Biochemist: The target is a bacterial XRE family transcriptional regulator, with this sequence: MKEWLKAQGISYRKLASSMGSSAATVCKKLNGETPWQQRDLLFFHDKFGLSSDFVLGISSDADREEVA

The starting antibody Fv, numbered sequentially along each chain, is: VH: EVQLVESGGGLVQPGGSLRLSCAASGFTLSDYEMHWVRQAPGKGLEWVAYIDPEFDSTYYADSVKGRFTISADTSKNTAYLQMNSLRAEDTAVYYCAREKHYKPGVPGAIEYWGQGTLVTVSS VL: DIQMTQSPSSLSASVGDRVTITCRASQSIGNWLAWYQQKPGKAPKLLIYSASRLQSGVPSRFSGSRSGTDFTLTISSLQPEDFATYYCQQSYTVWLTFGQGTKVEIK

Predicted structure:
């Protein structure tokens, strides 16, 4: 997640503004110090097309498209 | 009163180094995203570097990566741009710039600019 | 990289004229666009942020609008103090990108 955000040029403050959260909270979640909430996973899926597995650190593949 | 004062510009030979300073007053530096933006004589604005001192987050333009380093000393409320391996194309007025404080759902912008400091790279 | 294509590069107008400057982004940036005014020998000054929001202390004759990736700065009635170069700037990424600038000259 951190490396992906850096590659996109998305700052913690800009991400926090979009998520309705504080920059400190976003930083903690990205560091693994605070867990992601369901609403965060939905946000990343809706905004960036990222899978929950990628956001949670289970998969290294961003933008994975699933075939039903 | 918010103020940004750049210093450290001057004449330097190609391959040389300079350190620019941006002394901030009227606000706490670590609360804001900060930029360096340069303007070559008679030319447009070019972004150079970014720092968020609270999270130690930095980004650089491709034209300066590996040569320039942005940093902040929050105890002095001052940002810095260390410029190494300078080239003629680095000749410009260098501005330090502060973004607006972020708000949910509101895109930011650079709200305050310093007066600029001239860097001339010439043999 | 997000490219900002600004037009025209220069224009001449009379006091009282309506002036329009256009900026196009190479990809969607939402409302993450600002407009700046710069006078010779001076630092830029923020006019418009979030595409259409007027910065505090900026005269109401300045306005901004967005249509998709096309952004417009309008000066409804040009004043003598509006001689300057105007820049658009995307802030969607931390890698800020500026338009090339539009120099406004009074006839």
């Amino acid at each position: 997640m951190k490396e992906w955000l850096k590659a996109q040029g998305i700052s913690y403050r800009k991400l926090a503004s979009s998520m309705g959260s504080s920059a400190a909270t976003v930083c903690k979640k990205l560091n693994g110090e605070t867990p992601w909430q369901q609403r965060d996973l939905l946000f990343f899926h809706d905004k960036f097309g990222l899978s929950s597995d990628f956001v949670l650190g289970i998969s290294s593949d961003a933008d994975r498209e699933e075939v039903a | 009163e918010v103020q940004l004062v750049e210093s450290g510009g001057g004449l330097v030979q190609p391959g040389g180094s300079l350190r620019l300073s941006c002394a901030a007053s009227g606000f706490t530096l670590s609360d804001y995203e900060m930029h360096w933006v340069r303007q070559a004589p008679g030319k447009g604005l070019e972004w150079v570097a970014y720092i968020d001192p609270e999270f130690d987050s930095t980004y650089y333009a491709d034209s300066v990566k590996g040569r320039f380093t942005i940093s902040a000393d929050t105890s002095k409320n001052t940002a810095y741009l260390q410029m190494n391996s300078l080239r003629a194309e680095d000749t410009a007025v260098y501005y330090c710039a502060r973004e607006k404080h972020y708000k949910p759902g509101v895109p930011g912008a650079i709200e305050y600019w310093g007066q600029g400091t001239l860097v001339t790279v010439s043999s | 990289d997000i490219q900002m294509t600004q037009s025209p590069s220069s224009l001449s107008a009379s006091v009282g004229d309506r002036v329009t400057i256009t900026c196009r982004a190479s990809q969607s940036i939402g409302n993450w666009l600002a407009w700046y005014q710069q006078k010779p020998g001076k630092a830029p000054k923020l006019l418009i942020y979030s595409a259409s929001r007027l910065q505090s202390g900026v005269p109401s004759r300045f306005s901004g609008s967005r249509s998709g990736t096309d952004f417009t700065l309008t000066i409804s009635s040009l004043q003598p103090e509006d001689f300057a170069t105007y820049y658009c700037q995307q802030s969607y990424t931390v890698w800020l990108t500026f338009g090339q600038g539009t120099k406004v000259e009074i006839k």

Structural biologist: All structures and binding effects here are computed, and none has been tested experimentally.

Biochemist: Summarise the binding consequence of the H:E33Y mutant.

Structural biologist: Greatly reduced binding is predicted. H:Glu33, in CDR-H1, hydrogen-bonds to the target's loop residue Ser11 and lies against Arg13 in the adjoining helix. With tyrosine, no reliable bound structure emerges. A carboxylate suits a hydroxyl partner beside a positive charge, and a bulky neutral ring is probably a poor substitute.

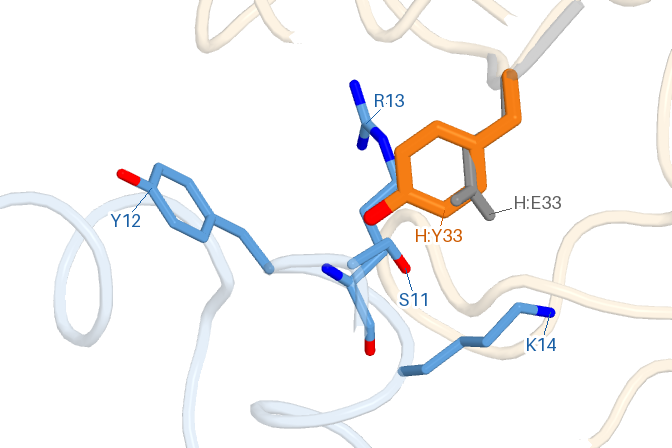
H:E33Y overlaid on the starting pose near target Ser11, Arg13 and Lys14, with the old side chain gray, the new one orange and target residues blue. Each close-up shows one of several predicted models, with close polar atoms joined by dashes; the discussion ignores those that don't recur across predictions.

Biochemist: I'm tempted to drop H:D52Y from the panel. Would that mean missing a better binder?

Structural biologist: No, drop it; predicted binding declines steeply. H:Asp52, in CDR-H2, rests against target Arg13 and forms a salt bridge with it. Tyrosine cannot supply that charge pairing, which may be why the mutant has no dependable pose.

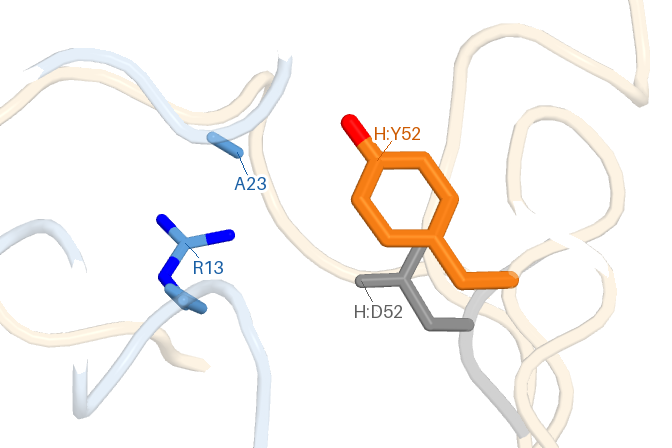
H:D52Y with target Arg13 and Ala23.

Biochemist: Is H:Y102W deleterious to binding?

Structural biologist: No, it is predicted to be about neutral. Tryptophan at this CDR-H3 position covers target Arg13 and Ser17, just as tyrosine does, so there seems to be room for a larger ring. Elsewhere, L:Ser91 loses its backbone hydrogen bond to target Lys14. The starting design remains the incumbent.

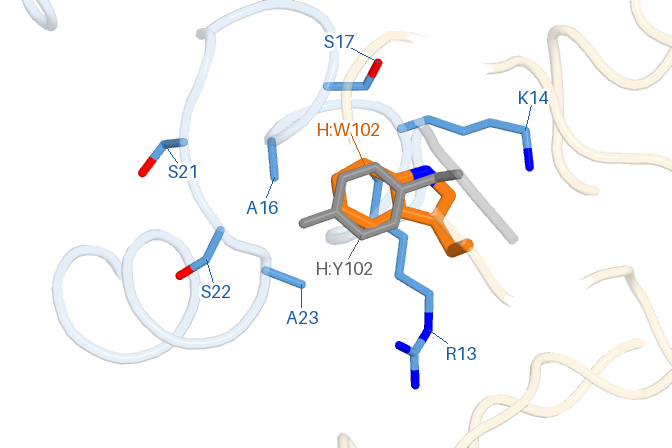
H:Y102W with target Arg13, Lys14, Ser17 and nearby residues.

Biochemist: True or false: compared with the incumbent, L:S91L changes binding very little.

Structural biologist: True, as modelled. Leucine at this CDR-L3 position gives up the backbone hydrogen bond to target Lys14 and only grazes that residue. Meanwhile, H:Glu33 gains a salt bridge to Lys14, and H:Phe55 settles against target Arg13. Those gains may offset the loss, but the change isn't carried forward.

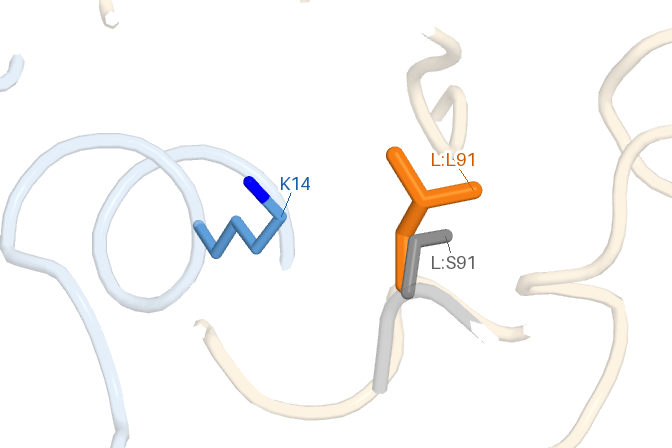
L:S91L beside target Lys14.

Biochemist: What is the binding consequence of H:E33L together with H:Y102F?

Structural biologist: Much weaker predicted binding, with no trustworthy pose. Leucine cannot make the hydrogen bond from H:Glu33 to target Ser11. Phenylalanine keeps the ring that lay against target Arg13 and Ser17 but lacks the hydroxyl. The earlier H:E33Y result makes me suspect the glutamate's loss, though this pair doesn't separate the two effects.

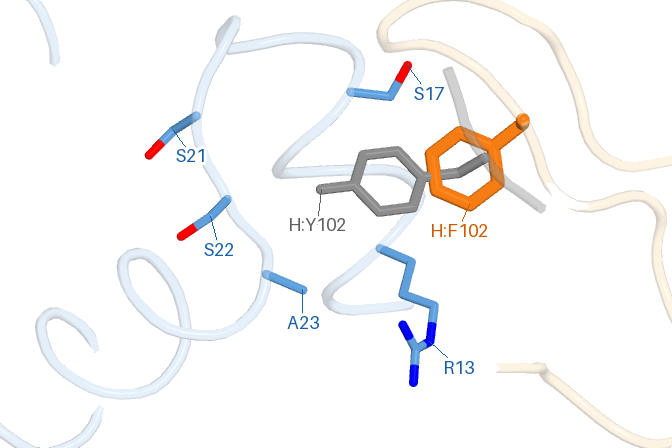
H:Y102F overlaid on the incumbent's pose near target Arg13, Ser17 and Ala23.

Biochemist: Would I miss a better binder by leaving out H:E33N?

Structural biologist: No, leave it out; binding is expected to fall sharply. Asparagine can form hydrogen bonds, yet the mutant can't be placed with confidence. It is shorter than glutamate and uncharged, so polarity alone seems insufficient beside target Ser11 and Arg13.

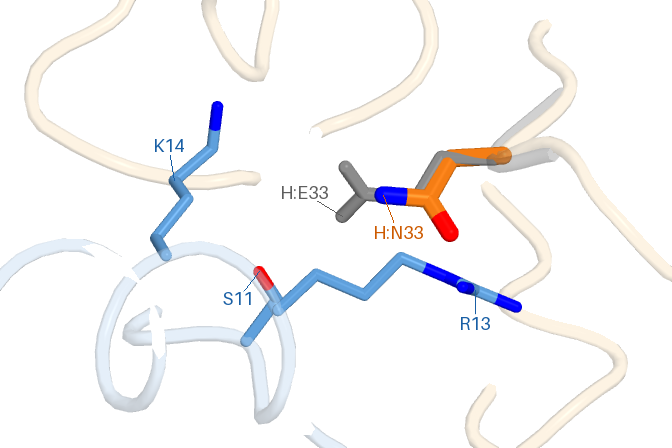
H:E33N overlaid on the incumbent's pose near target Ser11, Arg13 and Lys14.

Biochemist: Is combining H:E33I with L:T93K deleterious?

Structural biologist: Yes, severely so in the prediction. Isoleucine removes the carboxylate that engages target Ser11. L:Thr93, in CDR-L3, only brushes target Gln8 and Gly9, and lysine there adds positive charge near an already basic surface. Either could hurt, and without a credible pose I can't apportion the effect.

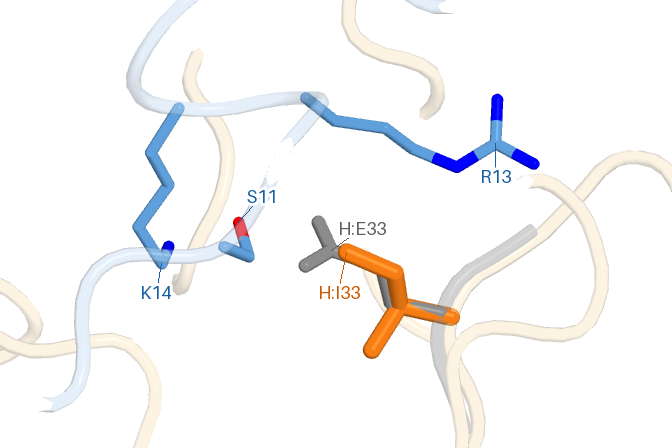
H:E33I overlaid on the incumbent's pose near target Ser11, Arg13 and Lys14.

Biochemist: True or false: L:V94L makes little difference to binding.

Structural biologist: False; modelled binding deteriorates greatly. L:Val94, in CDR-L3, makes a backbone-to-backbone hydrogen bond with target Gly9 and nestles against Gly9 and Ser11. Leucine gives no convincing complex. Backbone pairing requires a close approach, and I infer that even a slightly longer side chain gets in the way.

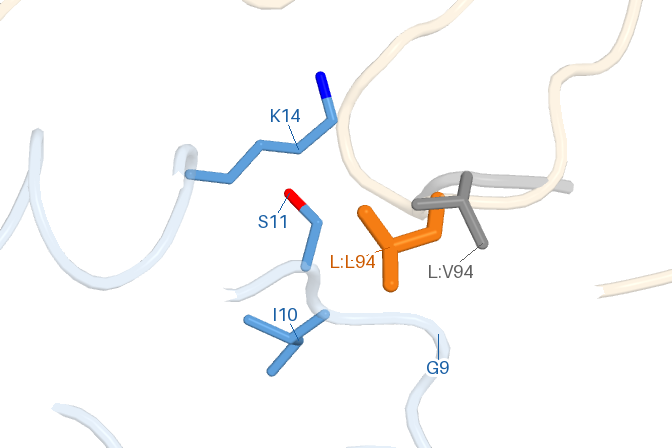
L:V94L overlaid on the incumbent's pose near target Gly9, Ile10, Ser11 and Lys14.

Biochemist: Summarise what L:V94Y does to binding.

Structural biologist: Reduced binding is predicted, though less drastically than with leucine. Again the pose is uncertain, so valine's contacts with target Gly9 and Ser11 have no identifiable replacement. Both results suggest a preference for compact, beta-branched valine, but the contacts don't explain why the larger tyrosine costs less.

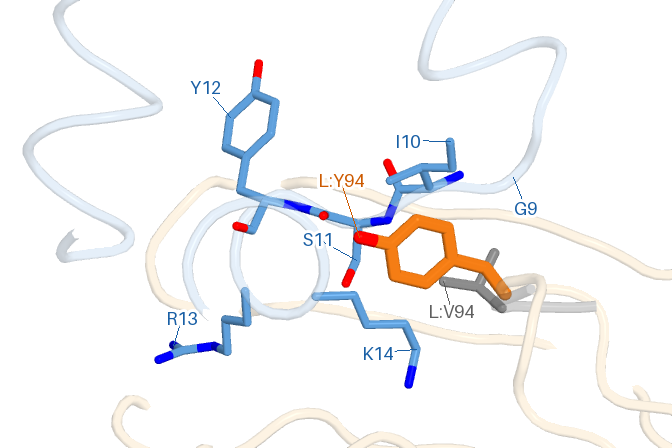
L:V94Y overlaid on the incumbent's pose beside target Gly9 through Lys14.

Biochemist: I'm inclined to drop H:E33M. Would I lose a better binder?

Structural biologist: No; computed binding drops a long way, and no firm pose is found. Methionine has roughly glutamate's reach and flexibility, but lacks its charge and is a weak hydrogen-bond acceptor. Taken with tyrosine and asparagine, this suggests that the site beside target Ser11 and Arg13 needs the carboxylate itself.

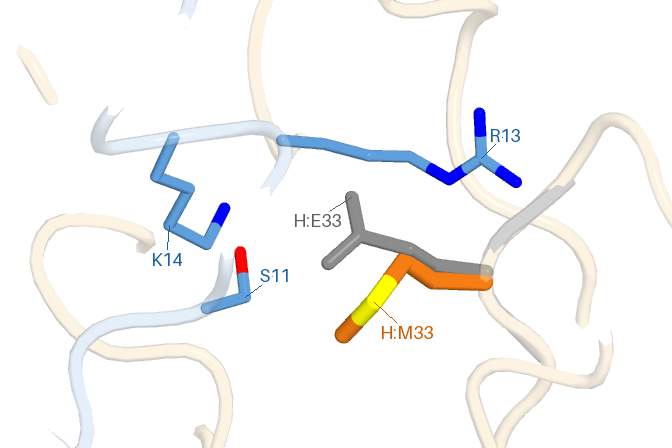
H:E33M overlaid on the incumbent's pose near target Ser11, Arg13 and Lys14.

Biochemist: Does H:E33I paired with H:F55Y harm binding?

Structural biologist: Yes, it is predicted to be highly deleterious, and the pose is unresolved. H:Phe55, in CDR-H2, sits on a largely nonpolar patch formed by target Tyr12, Ala23, Ala24 and Cys27. An added hydroxyl might be awkward there, but losing H:Glu33 and its bond to target Ser11 could account for the whole result.

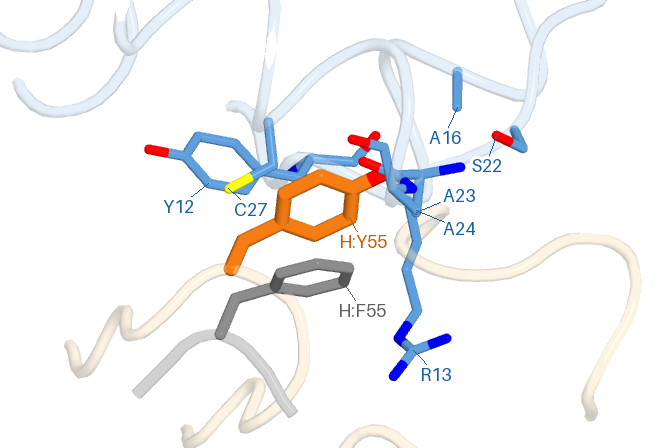
H:F55Y overlaid on the incumbent's pose near target Tyr12, Ala23, Ala24 and Cys27.

Biochemist: True or false: H:D31W with H:E99Y leaves binding much as it is.

Structural biologist: False; predicted binding deteriorates badly, with no reliable placement. H:Asp31 in CDR-H1 just skims target Arg13, and H:Glu99 in CDR-H3 just skims target Lys14. Charges act beyond direct contact, so removing these acids may weaken attraction to the basic helix. The large rings could also crowd the loops.

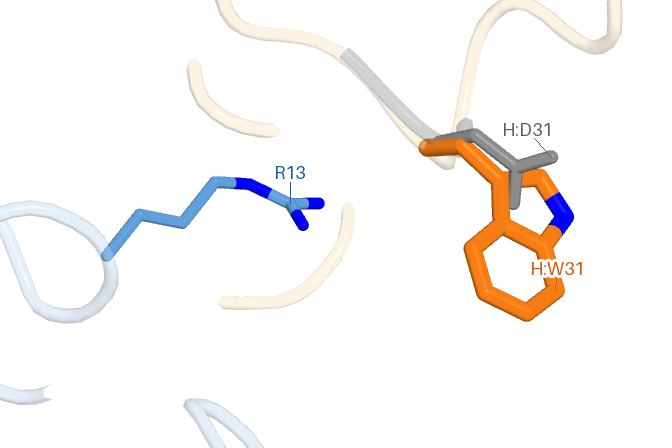
H:D31W overlaid on the incumbent's pose beside target Arg13.

Biochemist: Sum up the effect of H:Y32N plus H:D52W on binding.

Structural biologist: Reduced binding, by prediction, and no well-defined complex. H:Tyr32 in CDR-H1 has only marginal contact with target Arg13, whereas H:Asp52 forms a salt bridge to it. Losing that bridge is a plausible cause, consistent with H:D52Y, but I can't tell why this pair suffers less. The incumbent is still the starting design.

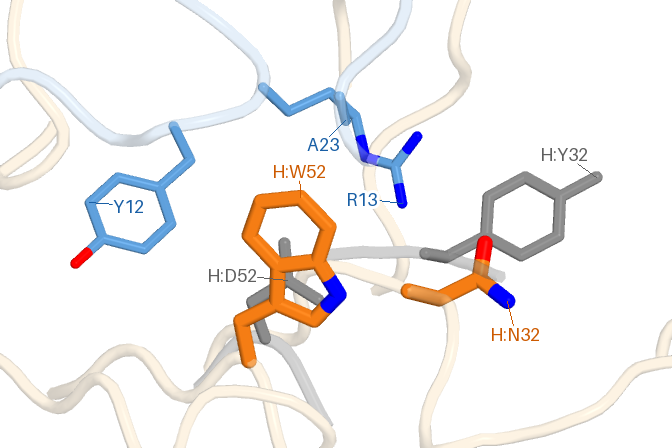
H:D52W and H:Y32N with target Tyr12, Arg13 and Ala23.

Biochemist: I'm tempted to drop the mutant with H:G105F and L:S91D. Would that mean missing a better binder?

Structural biologist: Yes, keep it; it is predicted to bind far better and becomes the incumbent. H:Gly105, in CDR-H3, meets target Ser17 through backbone hydrogen bonding. Phenylalanine keeps the backbone-to-backbone bond and adds a ring over target Ser18, Met19 and Gly20, where the helix turns into a loop. L:Asp91 retains serine's backbone hydrogen bond to target Lys14 and adds a salt bridge to it.

Elsewhere, H:Asp31 gains a backbone hydrogen bond to target Arg13, and H:Pro104 comes to rest on target Gly20. Extra buried surface and a new charge pair could both help, but neither change appears alone, so they share the credit.

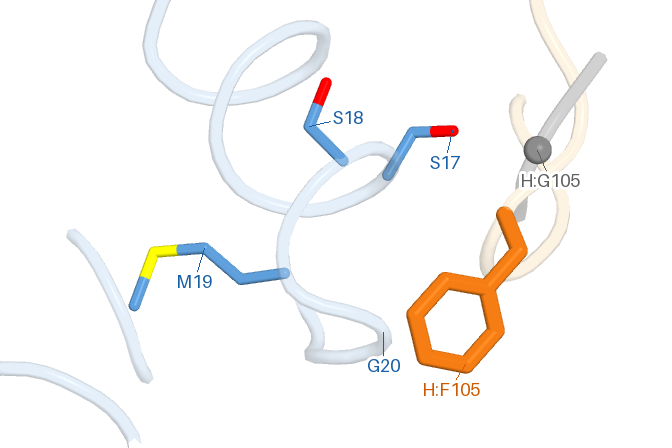
H:G105F with target Ser17, Ser18, Met19 and Gly20.

Biochemist: Is adding H:K103E deleterious?

Structural biologist: No; it is predicted to be advantageous, and this mutant becomes the incumbent. Lysine and glutamate at this CDR-H3 position both make a backbone hydrogen bond to target Ser17, and H:Asp52 loses its packing against target Arg13 while keeping the salt bridge. The contacts therefore don't explain the gain. Reversing the charge may improve longer-range attraction to target Arg13 and Lys14.

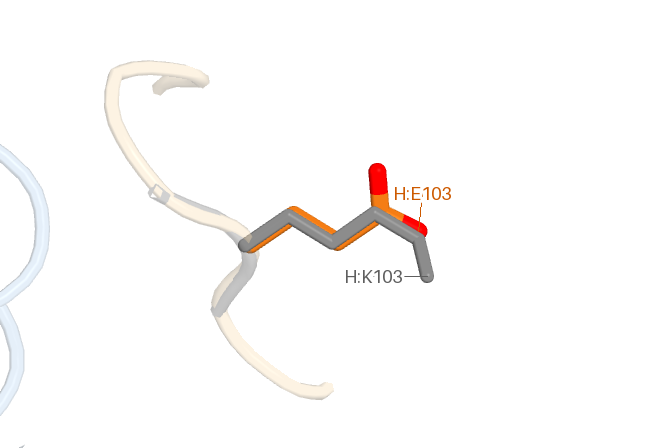
H:K103E, with no target residue close enough to be drawn.

Biochemist: True or false: compared with the incumbent, L:Y92F plus L:T93S changes binding very little.

Structural biologist: False; expected binding deteriorates, so neither is kept. In CDR-L3, L:Tyr92 lightly touches target Lys14, Lys47 and Phe48, while phenylalanine grazes only Lys14. L:Ser93 lies against target Gly9 as threonine does, and H:Glu99 even gains a salt bridge to target Lys14. The missing hydroxyl or methyl may matter for edge contacts or loop shape, but the contacts give no clear answer.

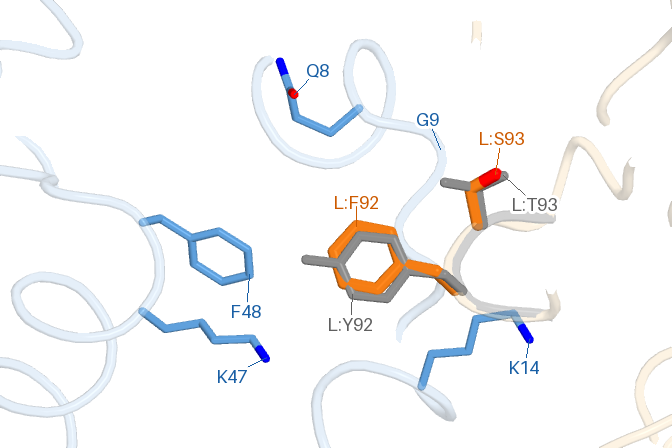
L:Y92F and L:T93S with target Gln8, Gly9, Lys14, Lys47 and Phe48.

Biochemist: Which design comes out best overall?

Structural biologist: The one carrying H:G105F, L:S91D and H:K103E. It is predicted to bind far better than the start, although confidence in its modelled interface is only moderate. Its sequence is: VH: EVQLVESGGGLVQPGGSLRLSCAASGFTLSDYEMHWVRQAPGKGLEWVAYIDPEFDSTYYADSVKGRFTISADTSKNTAYLQMNSLRAEDTAVYYCAREKHYEPFVPGAIEYWGQGTLVTVSS VL: DIQMTQSPSSLSASVGDRVTITCRASQSIGNWLAWYQQKPGKAPKLLIYSASRLQSGVPSRFSGSRSGTDFTLTISSLQPEDFATYYCQQDYTVWLTFGQGTKVEIK

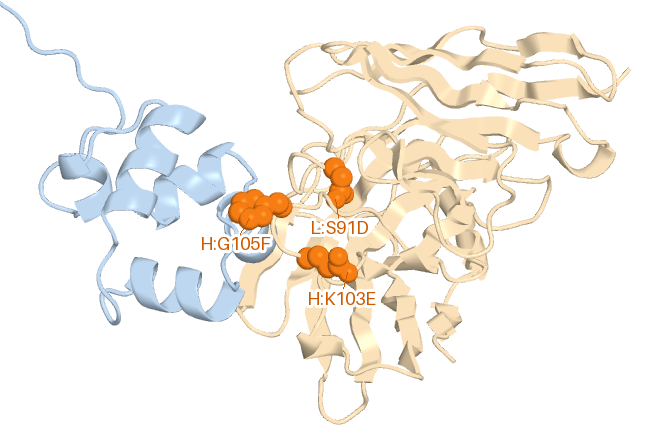
The final complex, with the target pale blue, the binder pale orange and the side chains that differ from the start as orange spheres.

Biochemist: So what does this target want from a binder?

Structural biologist: The predictions favor acidic side chains around its basic helix. H:Asp52 and H:Glu54 pair with target Arg13, L:Asp91 pairs with target Lys14, and H:Glu33 bonds to target Ser11 while lying against Arg13. Glutamate is also preferred to lysine nearby at H:103.

They favor aromatic rings around that charged center: H:Phe55 on target Tyr12, Ala23 and Cys27, H:Phe105 on target Ser18 through Gly20, and H:Tyr102 along target Arg13, Lys14 and Ser17, where tryptophan was tolerated in the starting design. On the light chain, L:Trp32 meets target Lys14 and L:Trp95 covers target Ala7 through Gly9. Backbone pairing holds H:Phe105 to target Ser17 and compact L:Val94 to target Gly9.

They disfavor replacing H:Glu33 or H:Asp52 with neutral residues, enlarging L:Val94, swapping both H:Asp31 and H:Glu99 for large rings, and trimming L:Tyr92 and L:Thr93 together. The modelled gains come from adding negative charge and new packing while leaving the existing acids and backbone pairings in place.